# A nanobody meets a DUF374 protein, swap by swap

The starting design is a nanobody whose CDR2 loop rests against two loops of its target, a DUF374 domain-containing protein from Acidobacteriota, while CDR3 reaches toward nearby helices and a strand. All structures and binding effects here are computed, not measured.

Target: MGERTWYPAGRAVGLLLRAWRLTVRVEARNREVLTSPYVLALWHGRMIGSLMDNFDTGCVAMVSRSNDGALAAGIAEQLGIVAARGSSSRGGREALSEMEDMMRGGAVPFGALTVDGPRGPWREVKPGVIALARRLRAPLIPITFSCRRAWVLRSWDRMVLPRPFAKVVVAYGEPWPPERLAGESTDVLRGVAQAINALTASLDREVAGRELWPPA

Starting nanobody: EVQLLESGGGEVQPGGSLRLSCAASGFTISGSHMSWYRQAPGKQREWVSTIFGGGITTYAESVKGRFTISRDNAKNTLYLQMSSLRAEDTAVYYCAKQKGPSEAVVNPESQYWGQGTLVTVKP

The two are predicted to dock like this:
Amino acid sequence: MGERTWYPAGRAVGLLLRAWRLTVRVEARNREVLTSPYVLALWHGRMIGSLMDNFDTGCVAMVSRSNDGALAAGIAEQLGIVAARGSSSRGGREALSEMEDMMRGGAVPFGALTVDGPRGPWREVKPGVIALARRLRAPLIPITFSCRRAWVLRSWDRMVLPRPFAKVVVAYGEPWPPERLAGESTDVLRGVAQAINALTASLDREVAGRELWPPA
Amino acid sequence: EVQLLESGGGEVQPGGSLRLSCAASGFTISGSHMSWYRQAPGKQREWVSTIFGGGITTYAESVKGRFTISRDNAKNTLYLQMSSLRAEDTAVYYCAKQKGPSEAVVNPESQYWGQGTLVTVKP
């Protein structure tokens, strides 16, 4: 029932994001590290600009089956992104298993995980997300973006929105091979957070001339 | 309405080549995720290859290196170039357009289908 209302609303939002994308200039850094399969890891608050380098890629992302999930699925599909939501409520597969199956079967080229989402806390890597990344047996690659002119929302994720006509720079970090993810969980969580934070802070200083978020 | 019309099937010797075409109407192919599937006699329909709206391509392991998916936006036509054909490639080949979300990327019920074109690789 919510699907019939929220999904079309999501598709409309996706169209607006495409229009927004046309107003900005997108430049990518270190994209050569991307060799399928891989999993992109990002902070929830840096996803809008990062997404602008990834329209129509067939990237798979996990989306809940709630009304918010229906909205997100509509957005993702309008943008050419594959939403893994799981099967029916009865005997169906979890979104995780669906994402894993698609990636293992080769039907999608890569996946993406917002490692502090969907509800935070802000810039805290969730253990379950790392456990998921281990199961996917693909390198985990930090991704972030920065831009010269941005709005930074007061939301839980301090979402960064590029202003229209801004230059958006999307950066890909050094890959974390699966064996590096297998280490001590606390160390892995801290290391992943540190990698995304360092990439983000460095890019902010280069592109915006200042850090858009307070120091971690 | 979405319409897909496959052509180019036929008989071929092992090691030979064929190029399948899928003429699309009712939508613009360049912004769509398009796939080829195949169904051998007595078997389930299986995914072969996909081209995503942005141009990225993916292939089933069984056909990787031998098949190439492509499209011609001016003709609104999807192609599958098949080479090094084997007896196990014998099947009816279907062009498909995804109806909706990703949960259905490999789910046959989530596709618009063409009528299919038969490819026979002689023993």

Numbering is sequential along each chain, with no antibody scheme, and residues are the nanobody's unless marked "target". In CDR2, F52, I56 and T58 gather around target P109, while in CDR3 the S102 backbone hydrogen-bonds to target E77. Each trial modifies the reference, the best design so far, and its swaps carry forward only if the modelled interface improves.

## CDR2 and the target loops

Trial 1: what does F52H+I56L do? F52 lies against target T57, G58, V108 and P109, and I56 against target T57 and P109.

Prediction: The modelled interface deteriorates sharply, and no reliable binding pose emerges. These loops may prefer phenylalanine to a smaller, more polar ring, though I56L could also matter.

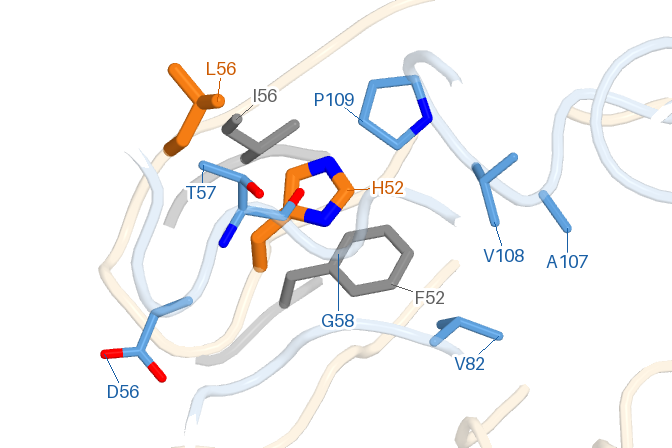
F52H+I56L near target T57, G58, V108 and P109, with old side chains gray, new ones orange and target residues blue. The close-ups each come from a single predicted structure, whose polar contacts are dashed; the text goes by what most predictions agree on, which may be fewer bonds.

Trial 2: what about G53R+A104P? G53 only grazes target D56, and A104 target E98.

Prediction: The modelled interface improves greatly, making this the reference. R53 forms a salt bridge with target D56 and hydrogen-bonds to the target Q78 backbone, despite the like charge of target R18 nearby. P104 meets target E98 and M102, and S102 gains a backbone hydrogen bond with target A83. Charge pairing and a stiffer CDR3 may both contribute.

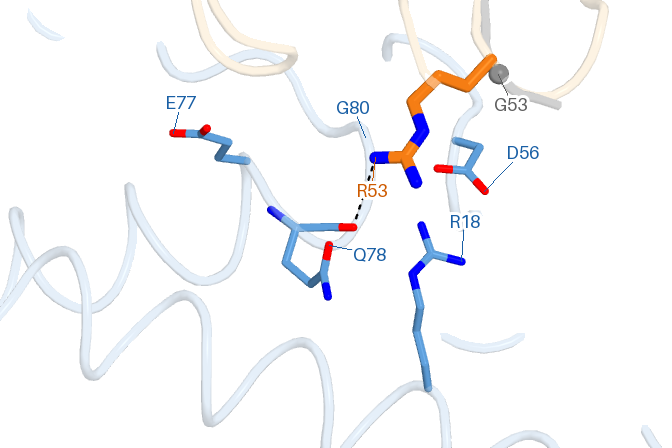
G53R beside target R18, D56 and Q78.

Trial 3: how does F52Q+R53I fare? F52 spans both target loops, and R53 pairs with target D56.

Prediction: A steep deterioration leaves the modelled interface without a dependable pose. Losing the aromatic ring and positive charge together probably removes too much support.

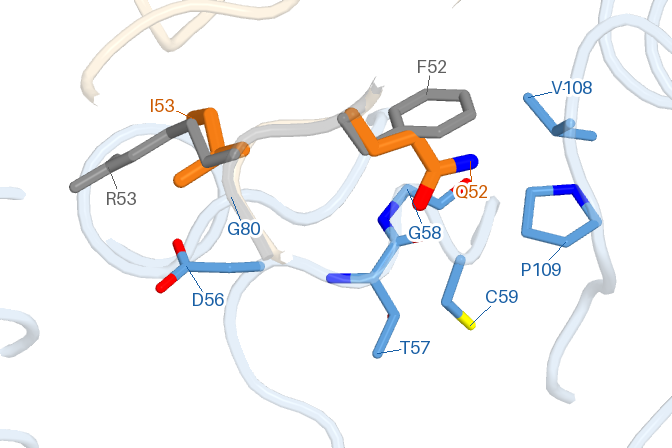
F52Q+R53I, overlaid on the reference pose, near target D56, T57 and P109.

## CDR3 and its surroundings

Trial 4: what follows from P101L+V105P? P101 touches target E77, and V105 target A107.

Prediction: The modelled interface improves markedly, and both swaps join the reference. L101 touches target E77 and G80, and both its backbone and S102 hydrogen-bond to that glutamate. P105 stays against target A107, while R53 loses its bond to target Q78. Leucine offers a backbone NH that proline lacks, a plausible benefit, although P105 may also help shape the loop.

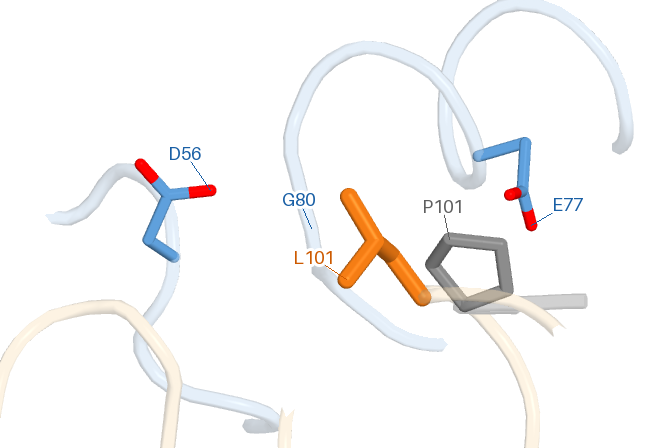
P101L next to target E77 and G80.

Trial 5: where does L101P+S110E lead? L101 contacts target E77 and G80, while S110 has no steady partner.

Prediction: The modelled interface deteriorates heavily. P101 still touches target E77 but loses the hydrogen bond and the contact with target G80, and E110 finds no partner. This fits a need for the backbone NH, without ruling out an effect of the added charge.

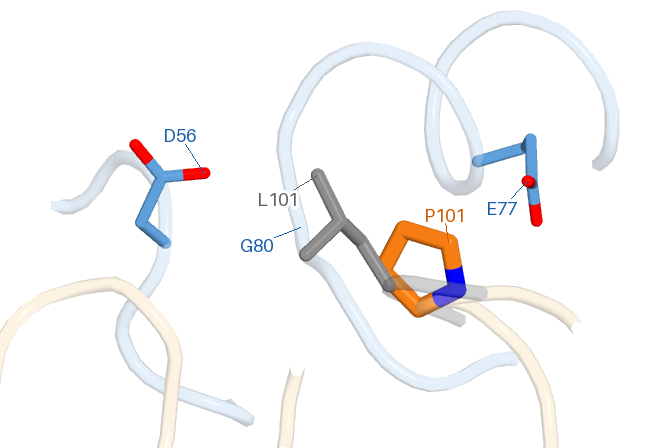
L101P next to target E77 and G80.

Trial 6: what happens with G54D+P105V? G54 shares a backbone hydrogen bond with target D56, and P105 rests on target A107.

Prediction: The modelled interface deteriorates badly. The pose shifts: V105 gains a backbone bond with target A107, but D54 loses the one with target D56, and F52 leaves target T57 and G58. Position 54 may have little room for a side chain, particularly an acidic one near another aspartate.

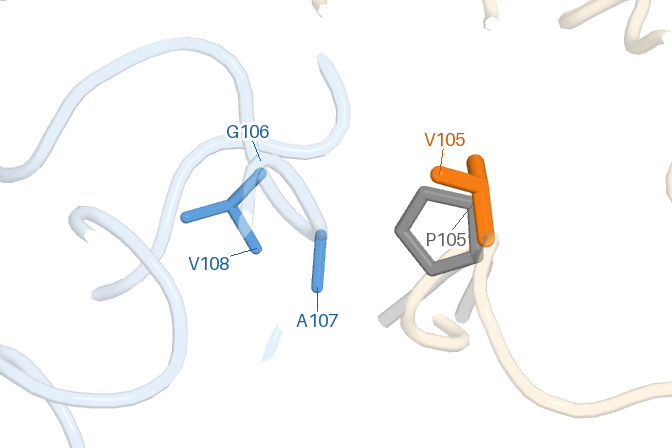
P105V beside target G106, A107 and V108.

Trial 7: how about H33I+L101I? H33, in CDR1, brushes target D56 and G80, while L101 holds target E77 and G80.

Prediction: The result is a large deterioration of the modelled interface. I33 has no steady contact, and both I101 and S102 lose their backbone bonds to target E77. Isoleucine has an NH too, so its branching near the backbone may disturb the loop, though H33I could share the blame.

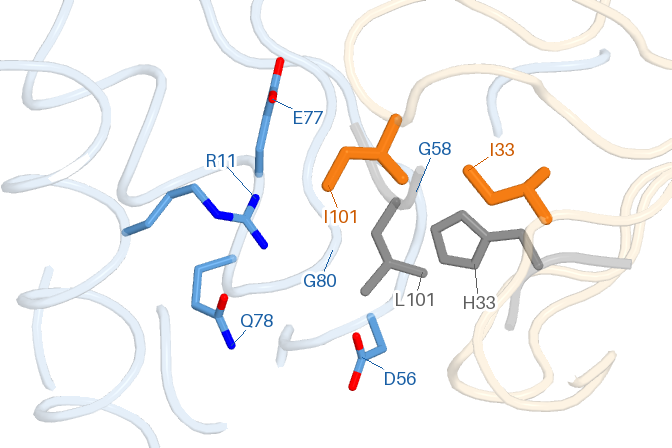
H33I+L101I around target D56, E77 and G80.

Trial 8: what comes of S102T+P104L? S102 touches target A76 and hydrogen-bonds to target E77, and P104 sits on target M102.

Prediction: The modelled interface deteriorates. T102 keeps serine's contacts and L104 adds target V82, but L101 stops packing against target E77. Extra bulk or lost rigidity may unsettle the loop.

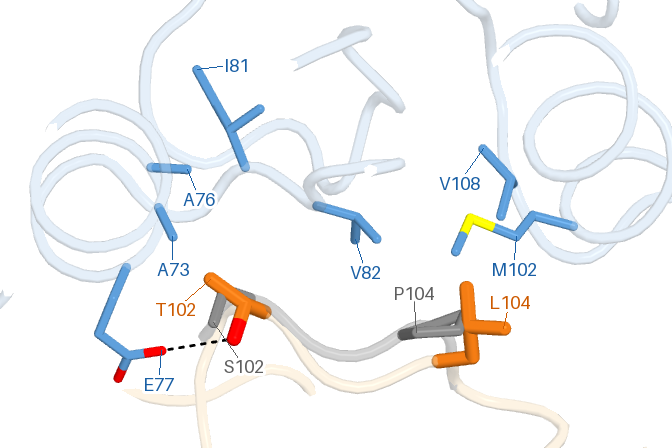
S102T+P104L near target A76, E77, V82 and M102.

## The edges of the interface

Trial 9: what does Y59V+Q98V+G100R+V106T bring? Y59 skims target G105 and G106, G100 target E77, and V106 target A107. Q98 has no steady contact.

Prediction: The modelled interface improves, and this becomes the reference. R100 lies against target Y7 and E77, while the other new residues make little or no contact. S102 trades a hydrogen bond to target E77 for one to target Y7, and P105 leaves target A107. Arginine's reach and charge plausibly suit this site, but no swap is tested alone.

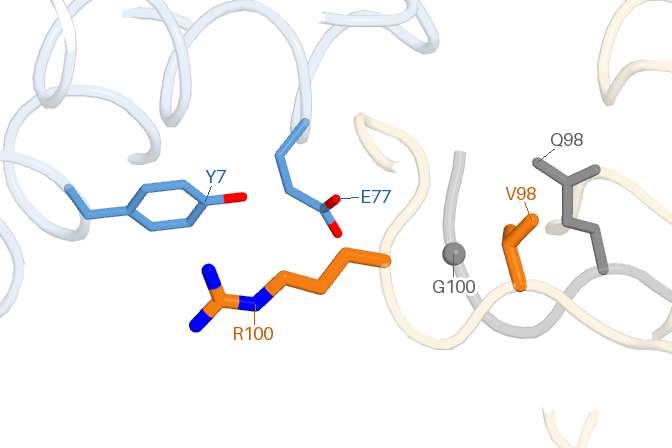
Q98V+G100R with target Y7 and E77.

Trial 10: how does I56R+T58K+R100G+E109A turn out? I56 touches target T57 and P109, and T58 lines target A107 to P109, bonding to the target A107 backbone. R100 meets target Y7 and E77, while E109 has no steady partner.

Prediction: The modelled interface deteriorates severely. R56 reaches target F110, and K58 hydrogen-bonds to target S36 and G106, but the bond to target A107 disappears, as does position 100's packing. The new contacts apparently cannot replace the old fit.

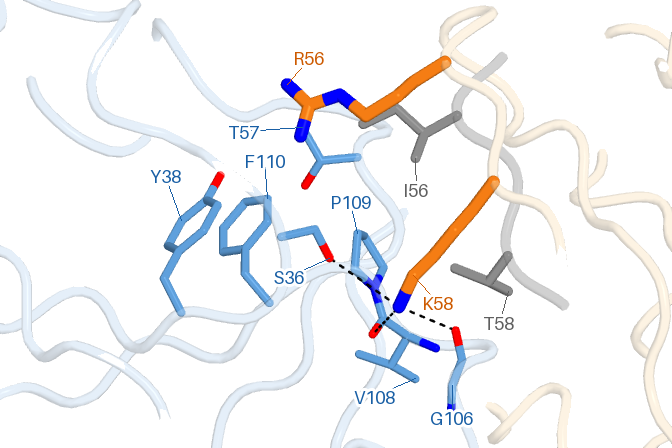
I56R+T58K among target S36, T57, G106, P109 and F110.

## Across the CDR2 and CDR3 patches

Trial 11: what is the effect of F52Y+S102V? F52 covers target T57, G58, V108 and P109, and S102 hydrogen-bonds to target Y7, E77 and A83.

Prediction: The modelled interface deteriorates greatly. Y52 bonds to the target A107 backbone but leaves target V108 and P109. V102 touches target Y7 and A73 but loses the bonds to target Y7 and A83. Adding a hydroxyl at a greasy site and removing one at a polar site may both be costly.

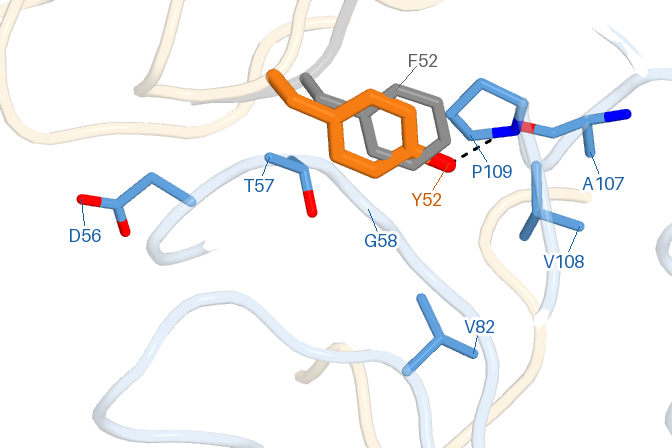
F52Y near target T57, G58, A107 and V108.

Trial 12: what does G54R+L101P change? The G54 backbone bonds to target D56, and the L101 backbone to target E77.

Prediction: Deterioration of the modelled interface is severe, with no convincing pose. There are no contacts to interpret, but both swaps plausibly disrupt backbone hydrogen bonding.

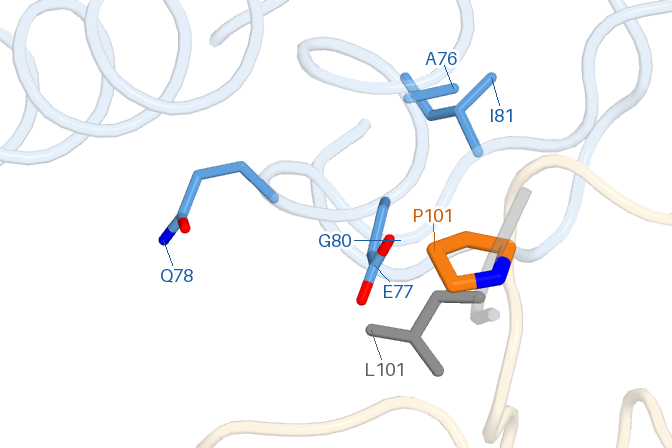
L101P with target E77, G80 and I81.

Trial 13: what if R100G+L101P+P104A+P105V restores those starting residues? R100 and L101 meet target E77, both prolines touch target V82, and P104 also touches target M102.

Prediction: The modelled interface deteriorates sharply. P101 spreads to target I81 and V82, and V105 meets target A107, but the backbone bond at 101 is gone and G100 and A104 hardly engage. F52 also leaves target V108 and P109, suggesting that CDR3 helps seat CDR2.

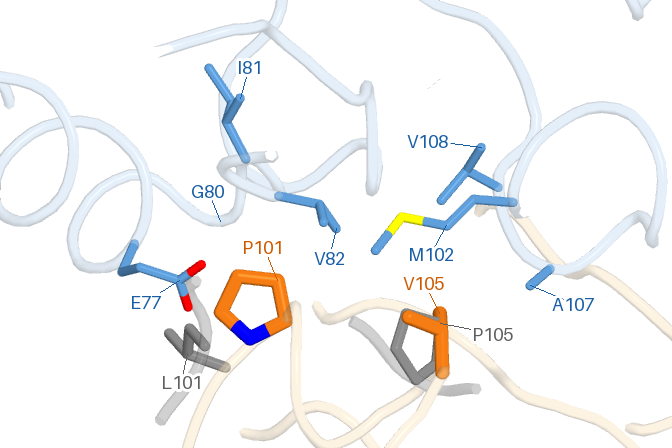
L101P+P105V near target E77, G80, V82 and A107.

Trial 14: how does S102M+P105L do? S102 bonds to target Y7, E77 and A83, and P105 leans on target V82.

Prediction: Here the modelled interface deteriorates. The new methionine touches target Y7 and A83 without serine's hydrogen bonds, L105 moves to target A107, and R100 leaves target Y7. A small polar residue probably fits position 102 better.

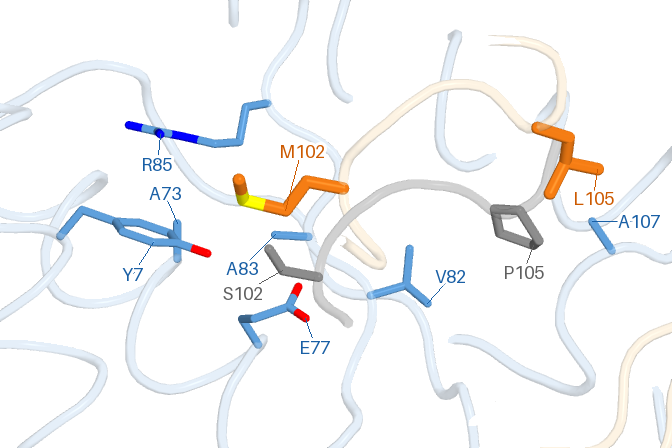
S102M+P105L among target Y7, E77, V82, A83 and A107.

Trial 15: what results from F52Y+P104E? F52 bridges the target loops, and P104 rests on target V82 and M102.

Prediction: A deterioration of the modelled interface follows. Y52 again bonds to the target A107 backbone and loses target V108, while E104 and P105 both lose target V82. A flexible, charged residue at 104 may suit this hydrophobic patch poorly, though the tyrosine could contribute.

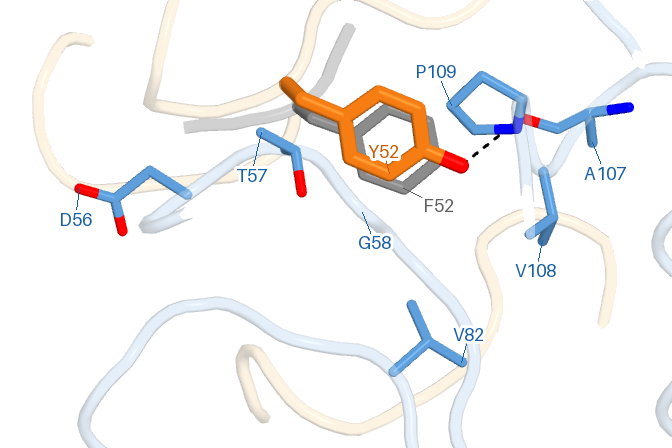
F52Y beside target T57, A107, V108 and P109.

Trial 16: what about F52H+G54L+L101A+T106I? F52 lies across the target loops, G54 bonds to target D56, L101 bonds to target E77, and T106 brushes target M102 and A107.

Prediction: The modelled interface deteriorates drastically and yields no trustworthy pose. Several supports change together, so the cause is unresolved.

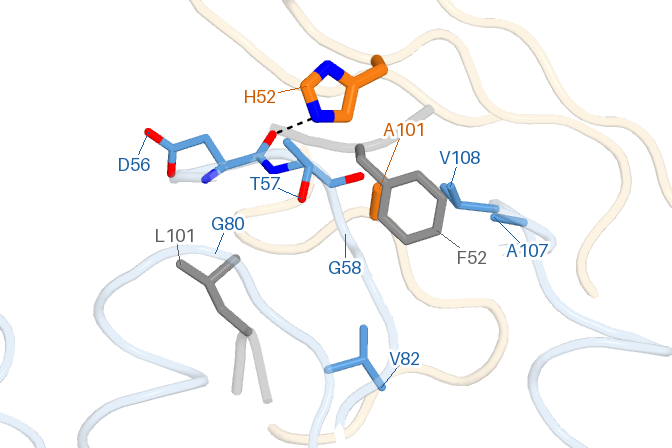
F52H+L101A with target T57, G58, G80 and V108.

## The whole interface

The best design comes from trial 9 and carries G53R+Y59V+Q98V+G100R+P101L+A104P+V105P+V106T. Its interface is confidently modelled and predicted to be far better than the starting one.

Final nanobody: EVQLLESGGGEVQPGGSLRLSCAASGFTISGSHMSWYRQAPGKQREWVSTIFRGGITTVAESVKGRFTISRDNAKNTLYLQMSSLRAEDTAVYYCAKVKRLSEPPTNPESQYWGQGTLVTVKP

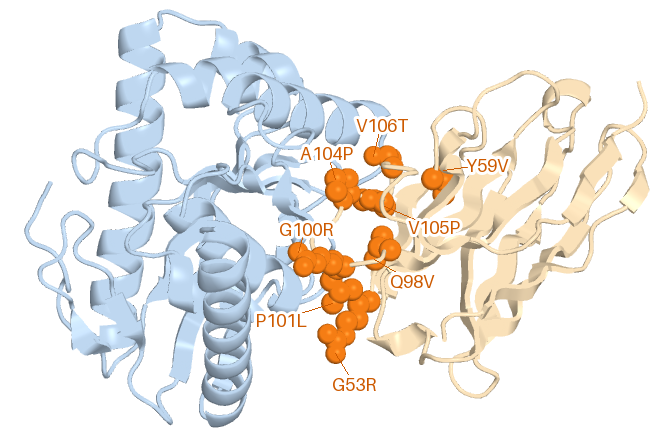
The final complex, with the target pale blue, the nanobody pale orange and side chains that differ from the start as orange spheres.

Because swaps always come in groups, each position's preference is an inference. In CDR2, the predictions favor phenylalanine at 52 across the target loops, arginine at 53 and glycine at 54 for target D56, and compact I56 and T58 against target P109. Alongside them, H33 meets target G80, and framework W47 covers target G106 and A107.

In CDR3, they favor arginine at 100 against target Y7 and E77, leucine at 101 with its backbone NH available, small, polar serine at 102, and prolines at 104 and 105 over target V82. They argue against polar replacements at 52, side chains at 54, long cations at 56 and 58, proline or branching near the backbone at 101, and extra bulk at 102.